The starting design is a helical minibinder of 93 residues that rests its fourth and fifth helices, and the loop between them, against a mostly helical face of its target, the GST C-terminal domain of probable glutathione transferase omega-2 from Caenorhabditis briggsae.

Target sequence: DPYEKVQQKLLLERLAAVAPAFYAAAQAANNPEGRDEKYAALVKAFEDAEKLLTGDFFSGKAKPGFADYLIFPNYQRVFWLSHILPNSPFSSESFPGPNFPKLAKWYRTLDSIPEVAAASQPTEMGVGF

Starting design: SLEFSEEELEIFKFAEEIGKKDEDAKKFFDYLKALIKALREGKSPEEVKKIYDELINFEYVMALVDALNDIQMRALVKIMKKLSKAVKKKLAQ

A model of the two together, with the target as the first chain:
């Protein structure tokens, strides 16, 4: 379905914003004067993703779909690197934090899937996005 | 004593190899080695802190991130947490 394909591409483009926002935040992490703005932009990318998550999965169904599996590694890398990010705006215990209850459940659910754990190793997974 | 698993030690080798091609990765590896040496030799808290502050420069860390898989990423984070703990202990003395 061409309409459905375009909608999935737009969704993925919106969800992919977290990666460049994290990179910008990481580059500013050692500079307190500029850090707050970049951290706020990163948080904004998570807020946008939270709004886009209308059900348990970005697939819109009871099971994760293509968009969930494709974008999850970006969020997983933020989770791990946030543990060493100076003054991280995220909670490691309920990642991304209490203001993101849907994403927190989504992350925990995806992280628990054996196939996701096995597939989360490639370093080049995010090249197309 | 500061100890690393085999998986963590492979990150040191990986960082060294990338450092042959990328100046920021080289700085990460150089500061990583310097910090471990300073901690083991009992250097002053001021010297240890200065090296640590350079090691956690995220430009150097990010030079490695694109090349790491998720298992290697987790190992790098574990290394950095161990070093942070060792530095905090040193500075509390």

All structures and outcomes described here are computed predictions, and none was measured.

On binder helix 4, F58 lies against target A26, I84, L85 and P86, and M62 against target F22, Y23 and A26. Target R77 forms hydrogen bonds with the backbone of binder V65 and L68, and a salt bridge with binder D70. Along helix 5, binder M73, R74, V77, M80 and K81 cover the target helix bearing R77, W80, L81, H83 and I84. Each mutant is made from, and compared with, the best design so far, called the working design.

The edit L68->S is predicted to be damaging. Binder L68 sits in the connecting loop, where its backbone bonds to target R77, and with serine there the binder has no reliable placement. Serine offers the same backbone atoms, so the leucine side chain may help shape the loop. L68 stays.

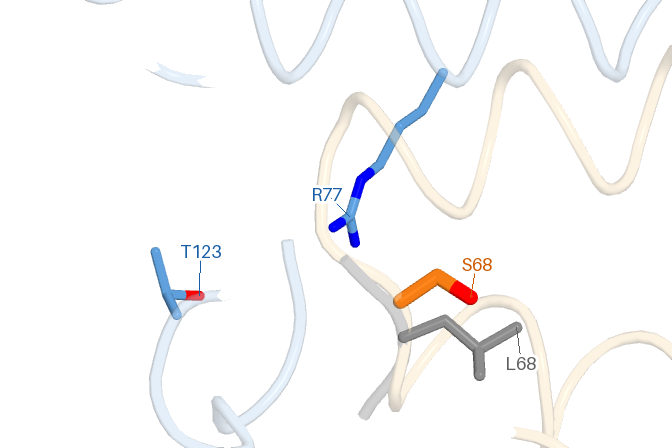
Binder L68->S near target R77 and T123, with the old side chain in gray, the new one in orange and target residues in blue. Here and below, any dashes link polar atoms that lie close in one sampled model; a bond that most other predictions lack is treated as absent in the text.

Together, M73->I and M80->L are computed to be unfavorable. On helix 5, binder M73 lies against target R77 and L81, and binder M80 against target I84; the mutant's contacts are uncertain. Branched side chains may follow this surface less well than flexible methionine, though either edit could be responsible. Neither is kept.

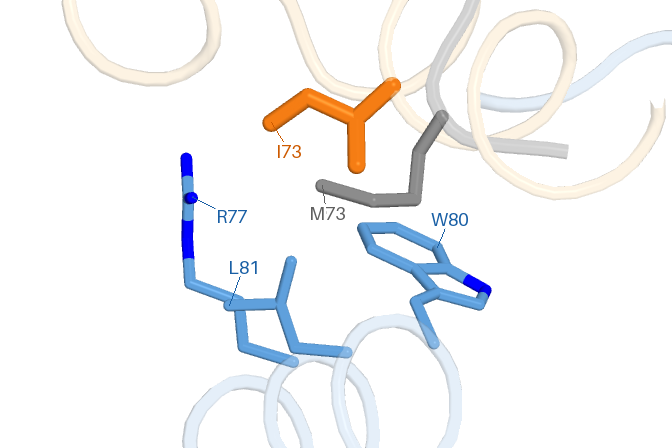
Binder M73->I beside target R77, W80 and L81.

With V65->S, predicted affinity rises sharply. This helix 4 position keeps its backbone bond to target R77 but gives up valine's contact with target L81. The binder shifts, bringing its V61, M62 and D70 against target L85, L81 and W80, respectively. The smaller side chain plausibly lets both helices settle more snugly. This mutant becomes the working design.

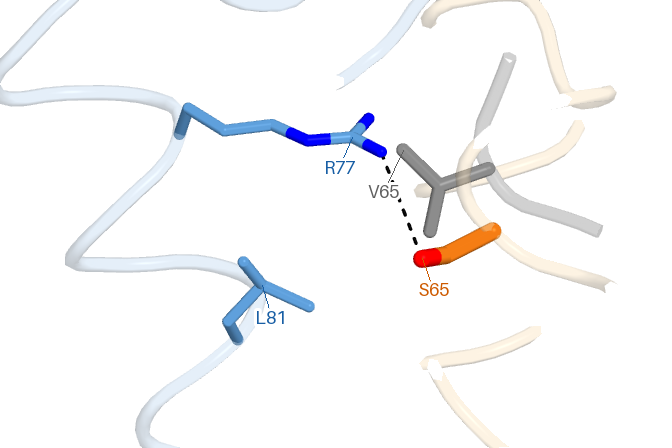
Binder V65->S with target R77 and L81, the old binder overlaid on the new pose.

The pair F58->H and V61->Y is expected to hurt badly. Binder F58 touches target A26, Q27 and L85, while binder V61, a turn along helix 4, touches target I84 and L85. No dependable complex emerges for the mutant. Polar histidine may suit this largely nonpolar patch poorly, or tyrosine may crowd it. Both edits are dropped.

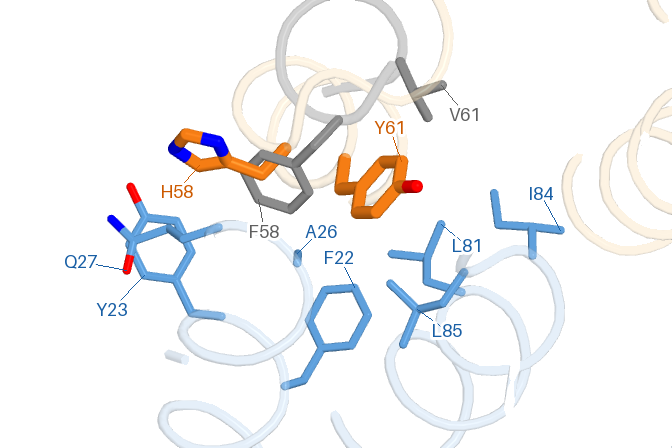
Binder F58->H and V61->Y among target F22, Y23, A26, Q27, I84 and L85.

When E59->Y is combined with N69->L, the modelled interface deteriorates greatly. Binder E59 on helix 4 only grazes target Q27, and binder N69 in the loop has no lasting partner, yet the mutant cannot be placed with confidence. These sparse contacts do not explain the loss, and the working design stands.

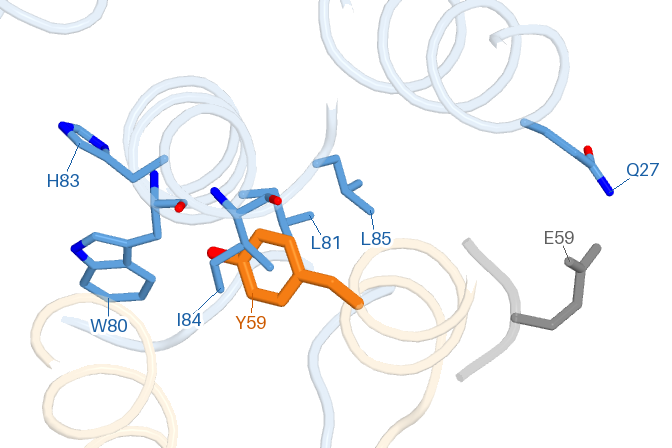
Binder E59->Y overlaid on the earlier pose, with target Q27, W80, L81 and I84.

The mutant carrying L68->E and K81->Y is predicted to be severely damaged and is set aside. Beforehand, binder L68 brushes target R77 and binder K81 on helix 5 rests on target H83; afterward the docking is unresolved. This fits a structural role for the loop leucine, but the bulky tyrosine could also be at fault.

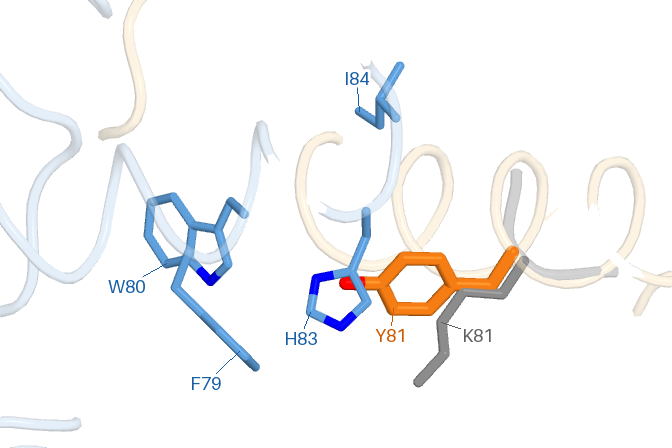
Binder K81->Y overlaid on the earlier pose, near target F79, W80, H83 and I84.

After S65->R and L76->M, predicted affinity falls steeply. Binder S65 holds target R77 through its backbone, and binder L76 on helix 5 meets target I84, but the mutant finds no clear seat. Arginine would put bulk and positive charge next to target R77, a likely conflict, although the methionine's share is unknown. Neither edit is retained.

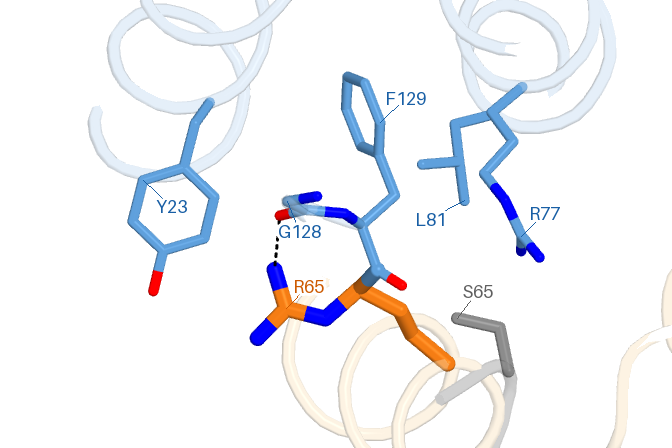
Binder S65->R near target Y23, R77, L81 and F129.

The edits F29->L and K85->A are computed to be favorable and enter the working design. Neither binder position, on helices 2 and 5 respectively, has a steady target contact before or after. The binder does shift, perhaps through altered internal packing, but direct contacts do not account for the gain.

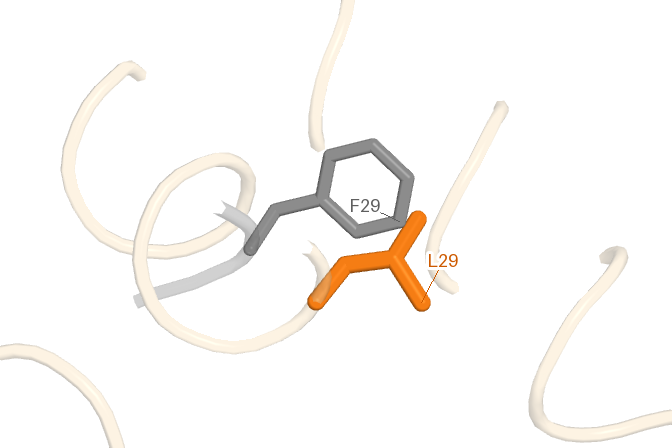
Binder F29->L, with no target residue near enough to be drawn.

Combining V61->M with M80->L is expected to hurt greatly. Binder V61 and M80 converge on target I84 from neighboring helices, and the valine also reaches target L85. The mutant's position on the target is uncertain. Both replacements remain hydrophobic, which suggests that shape matters here as well as oiliness. The pair is discarded.

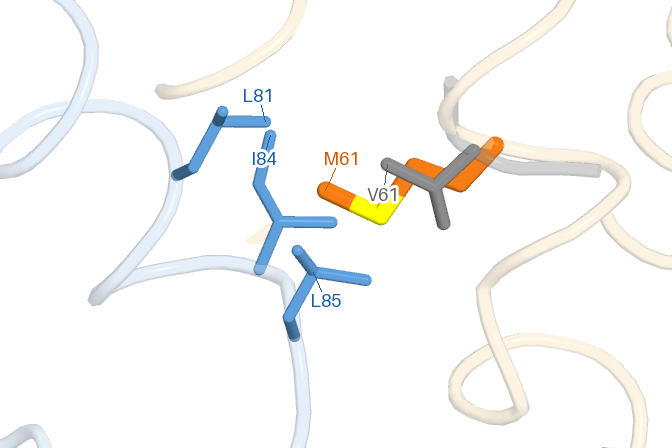
Binder V61->M overlaid on the earlier pose, with target L81, I84 and L85.

F58->H with the reversal S65->V is computed to be highly unfavorable. In the working design, binder F58 lies on target Y23, A26, Q27 and L85, and the binder S65 backbone bonds to target R77. The mutant yields no trustworthy arrangement. Valine has already ranked well below serine on its own, so histidine's contribution cannot be separated. F58 and S65 remain.

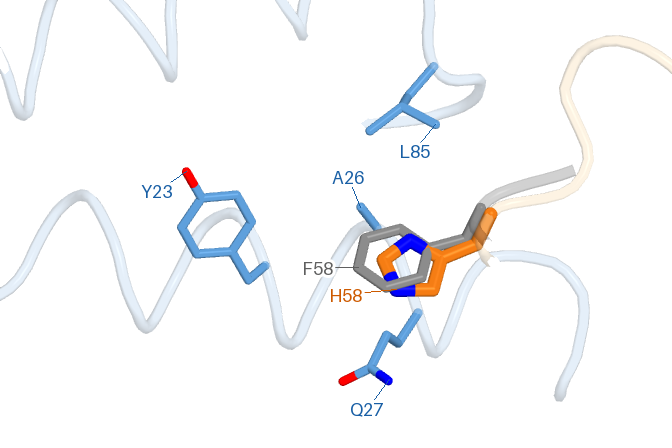
Binder F58->H overlaid on the earlier pose, beside target Y23, A26, Q27 and L85.

The single edit D70->F is predicted to be very damaging and is not kept. Binder D70, at the start of helix 5, pairs with target R77 and leans on target W80, whereas phenylalanine touches target P73 instead. The binder moves, its V61 losing target L85 and its L76 losing target I84. A nonpolar ring apparently cannot replace a polar partner for the arginine.

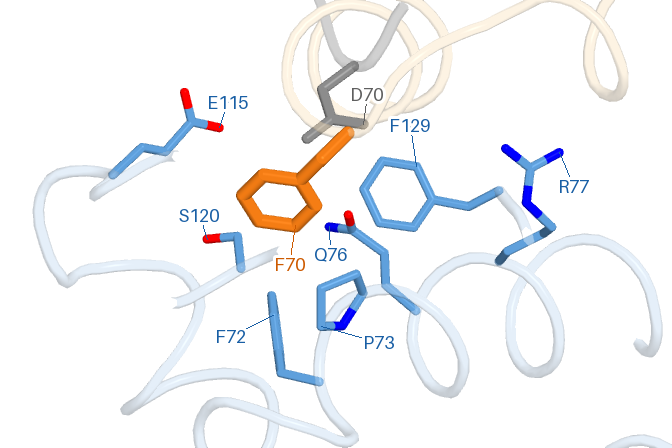
Binder D70->F among target F72, P73, Q76, R77 and S120.

With I11->L and D70->N, the modelled interface improves, and both edits are carried forward. Binder N70 trades the salt bridge for a hydrogen bond to target R77, and contact with target W80 for P73. As the binder shifts, its F58 leaves target Q27 and gains F22, A29 and I84. Binder position 11, on helix 1, has no steady target contact but may contribute indirectly. A negative charge at position 70 thus appears dispensable when hydrogen bonding remains.

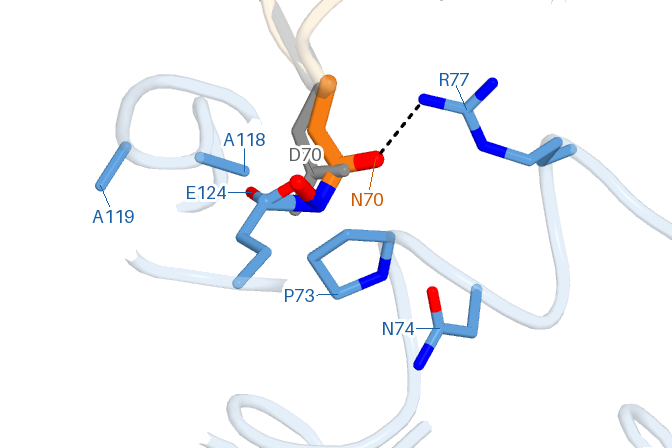
Binder D70->N near target P73, N74 and R77, the old binder overlaid on the new pose.

F28->W and the reversal A85->K are predicted to be advantageous and join the working design. The restored binder K85 now forms a salt bridge with target E93, while binder position 28 on helix 2 stays off the interface. In the adjusted pose, binder N57 and the F58 backbone bond to target N30. Lysine made no such bridge earlier, so its value probably depends on how the binder sits.

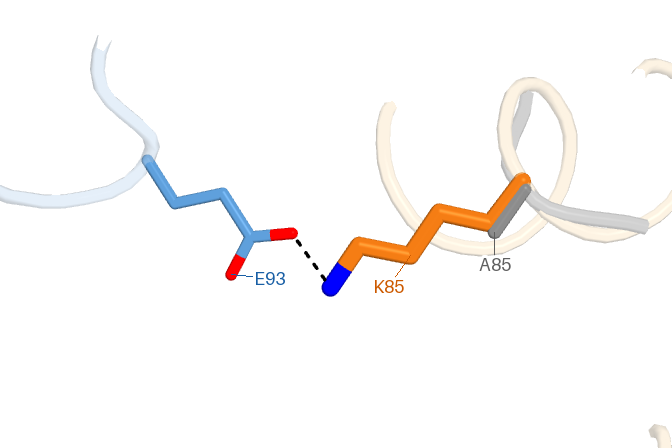
Binder A85->K with target E93, the old binder overlaid on the new pose.

On introducing E59->L and S65->Y, predicted affinity falls a long way. Binder Y65 keeps the backbone bond to target R77 but lacks the side-chain bond that serine now makes there. Binder position 59 moves from the edge of target N30 to graze target L81 and I84, and binder F58 loses target A26, A29 and N30. The large ring may push helix 4 out of place. Both edits are rejected.

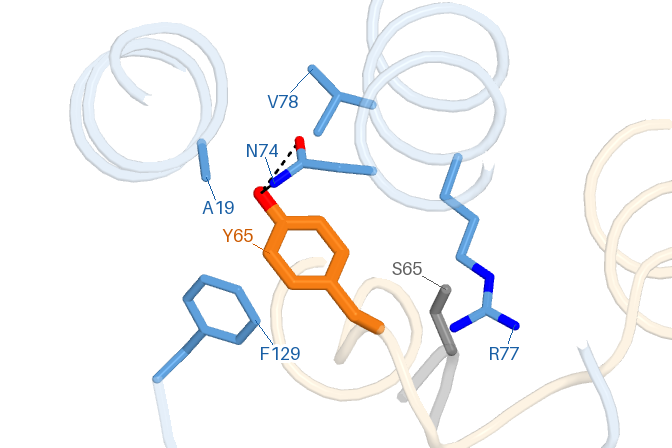
Binder S65->Y near target A19, N74, R77 and V78, the old binder overlaid on the new pose.

The pair F14->K and E59->D is expected to help and is adopted. Where binder E59 scarcely meets target N30, the shorter aspartate forms a hydrogen bond with it, presumably because its carboxylate is better placed for the amide. Binder position 14 on helix 1 has no regular target partner in either form, though an indirect effect is possible.

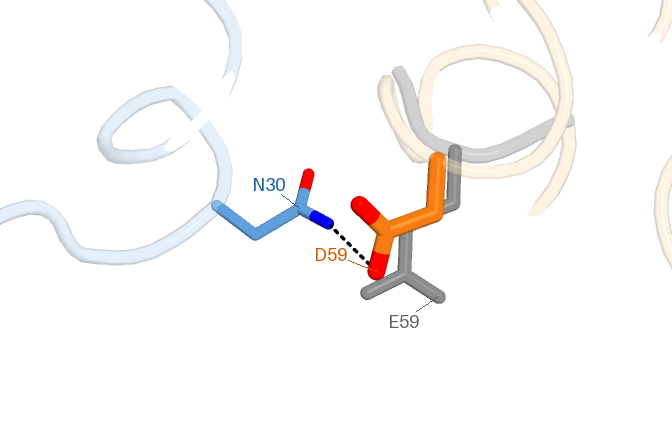
Binder E59->D beside target N30.

N57->L and V77->M together are computed to be strongly unfavorable. Binder N57, in the loop before helix 4, bonds to target N30, and binder V77 on helix 5 nestles among target W80, L81 and I84. The mutant has no well-defined binding mode. Leucine cannot supply the side-chain bond, and methionine may overfill the valine's space. Neither is carried forward.

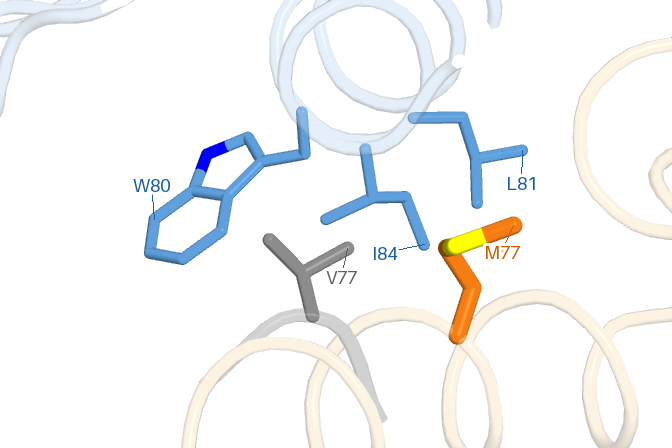
Binder V77->M overlaid on the earlier pose, with target W80, L81 and I84.

With S65->T and the reversal N70->D, the modelled interface deteriorates severely. Binder T65 keeps serine's hydrogen bonding to target R77 but loses target L81. Binder D70 bonds to target Q76 and W80, abandoning asparagine's bonds to target R77 and the P73 backbone, and binder D59 parts from target N30. Either the added branch or the charge could drive this shift. The working design is unchanged.

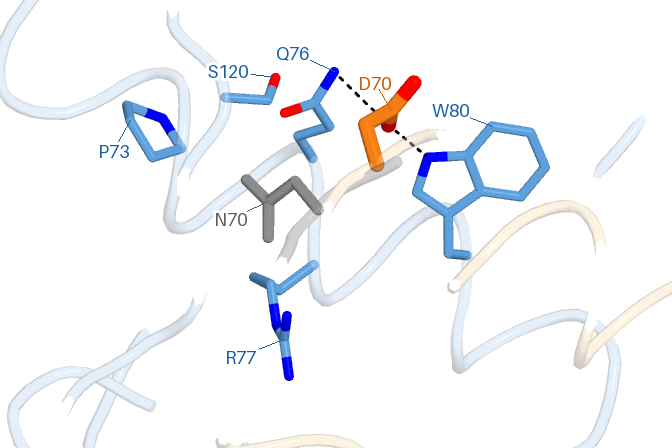
Binder N70->D among target P73, Q76, R77, W80 and S120.

The edits F58->V and M80->L are predicted to be highly damaging and are dropped. Binder V58 still reaches target A26, I84 and L85, but loses phenylalanine's contacts with target A29 and P86 and the backbone bond to target N30. Binder L80 no longer holds target I84, and binder N57 and D59 also release target N30. The shorter side chains seem unable to span this patch.

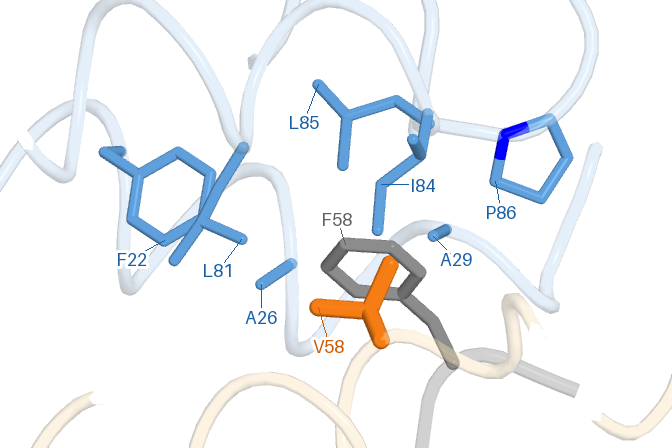
Binder F58->V among target F22, A26, A29, I84, L85 and P86.

The best design overall carries I11->L, F14->K, F28->W, F29->L, E59->D, V65->S and D70->N. It is computed to be far more favorable than the start, and its interface is modelled with confidence.

Final design: SLEFSEEELELFKKAEEIGKKDEDAKKWLDYLKALIKALREGKSPEEVKKIYDELINFDYVMALSDALNNIQMRALVKIMKKLSKAVKKKLAQ

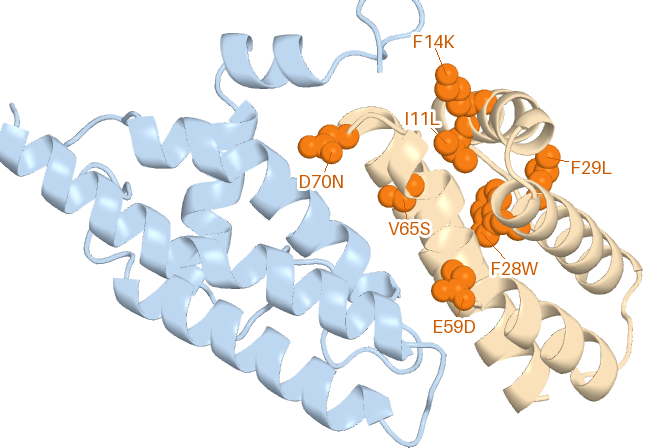
The final complex, with the target in pale blue, the binder in pale orange and side chains that differ from the start as orange spheres.

The predictions favor a binder that covers the target's nonpolar patch with closely fitted side chains: phenylalanine at binder position 58 against target A26, A29, I84, L85 and P86, methionine at 62 against target F22 and Y23, and binder M73, V77 and M80 along target W80, L81 and I84. At target R77, they favor a small serine at binder position 65, the clearest individual gain, with asparagine at 70 and the backbone of L68. At the rim, binder N57 and D59 offer hydrogen bonds to target N30, while binder R74 pairs with target D111, and binder K81 and K85 with target E93.

The predictions disfavor valine at binder position 65 and phenylalanine at 70. On the less certain evidence of paired edits, they also argue against other branched or bulky residues at 65, smaller or more polar ones at 58, larger ones at 61 or 77, hydrophobic ones at 57 or 59, and branched replacements for M73 or M80. The loop is predicted to fare best with its leucine at 68 left in place.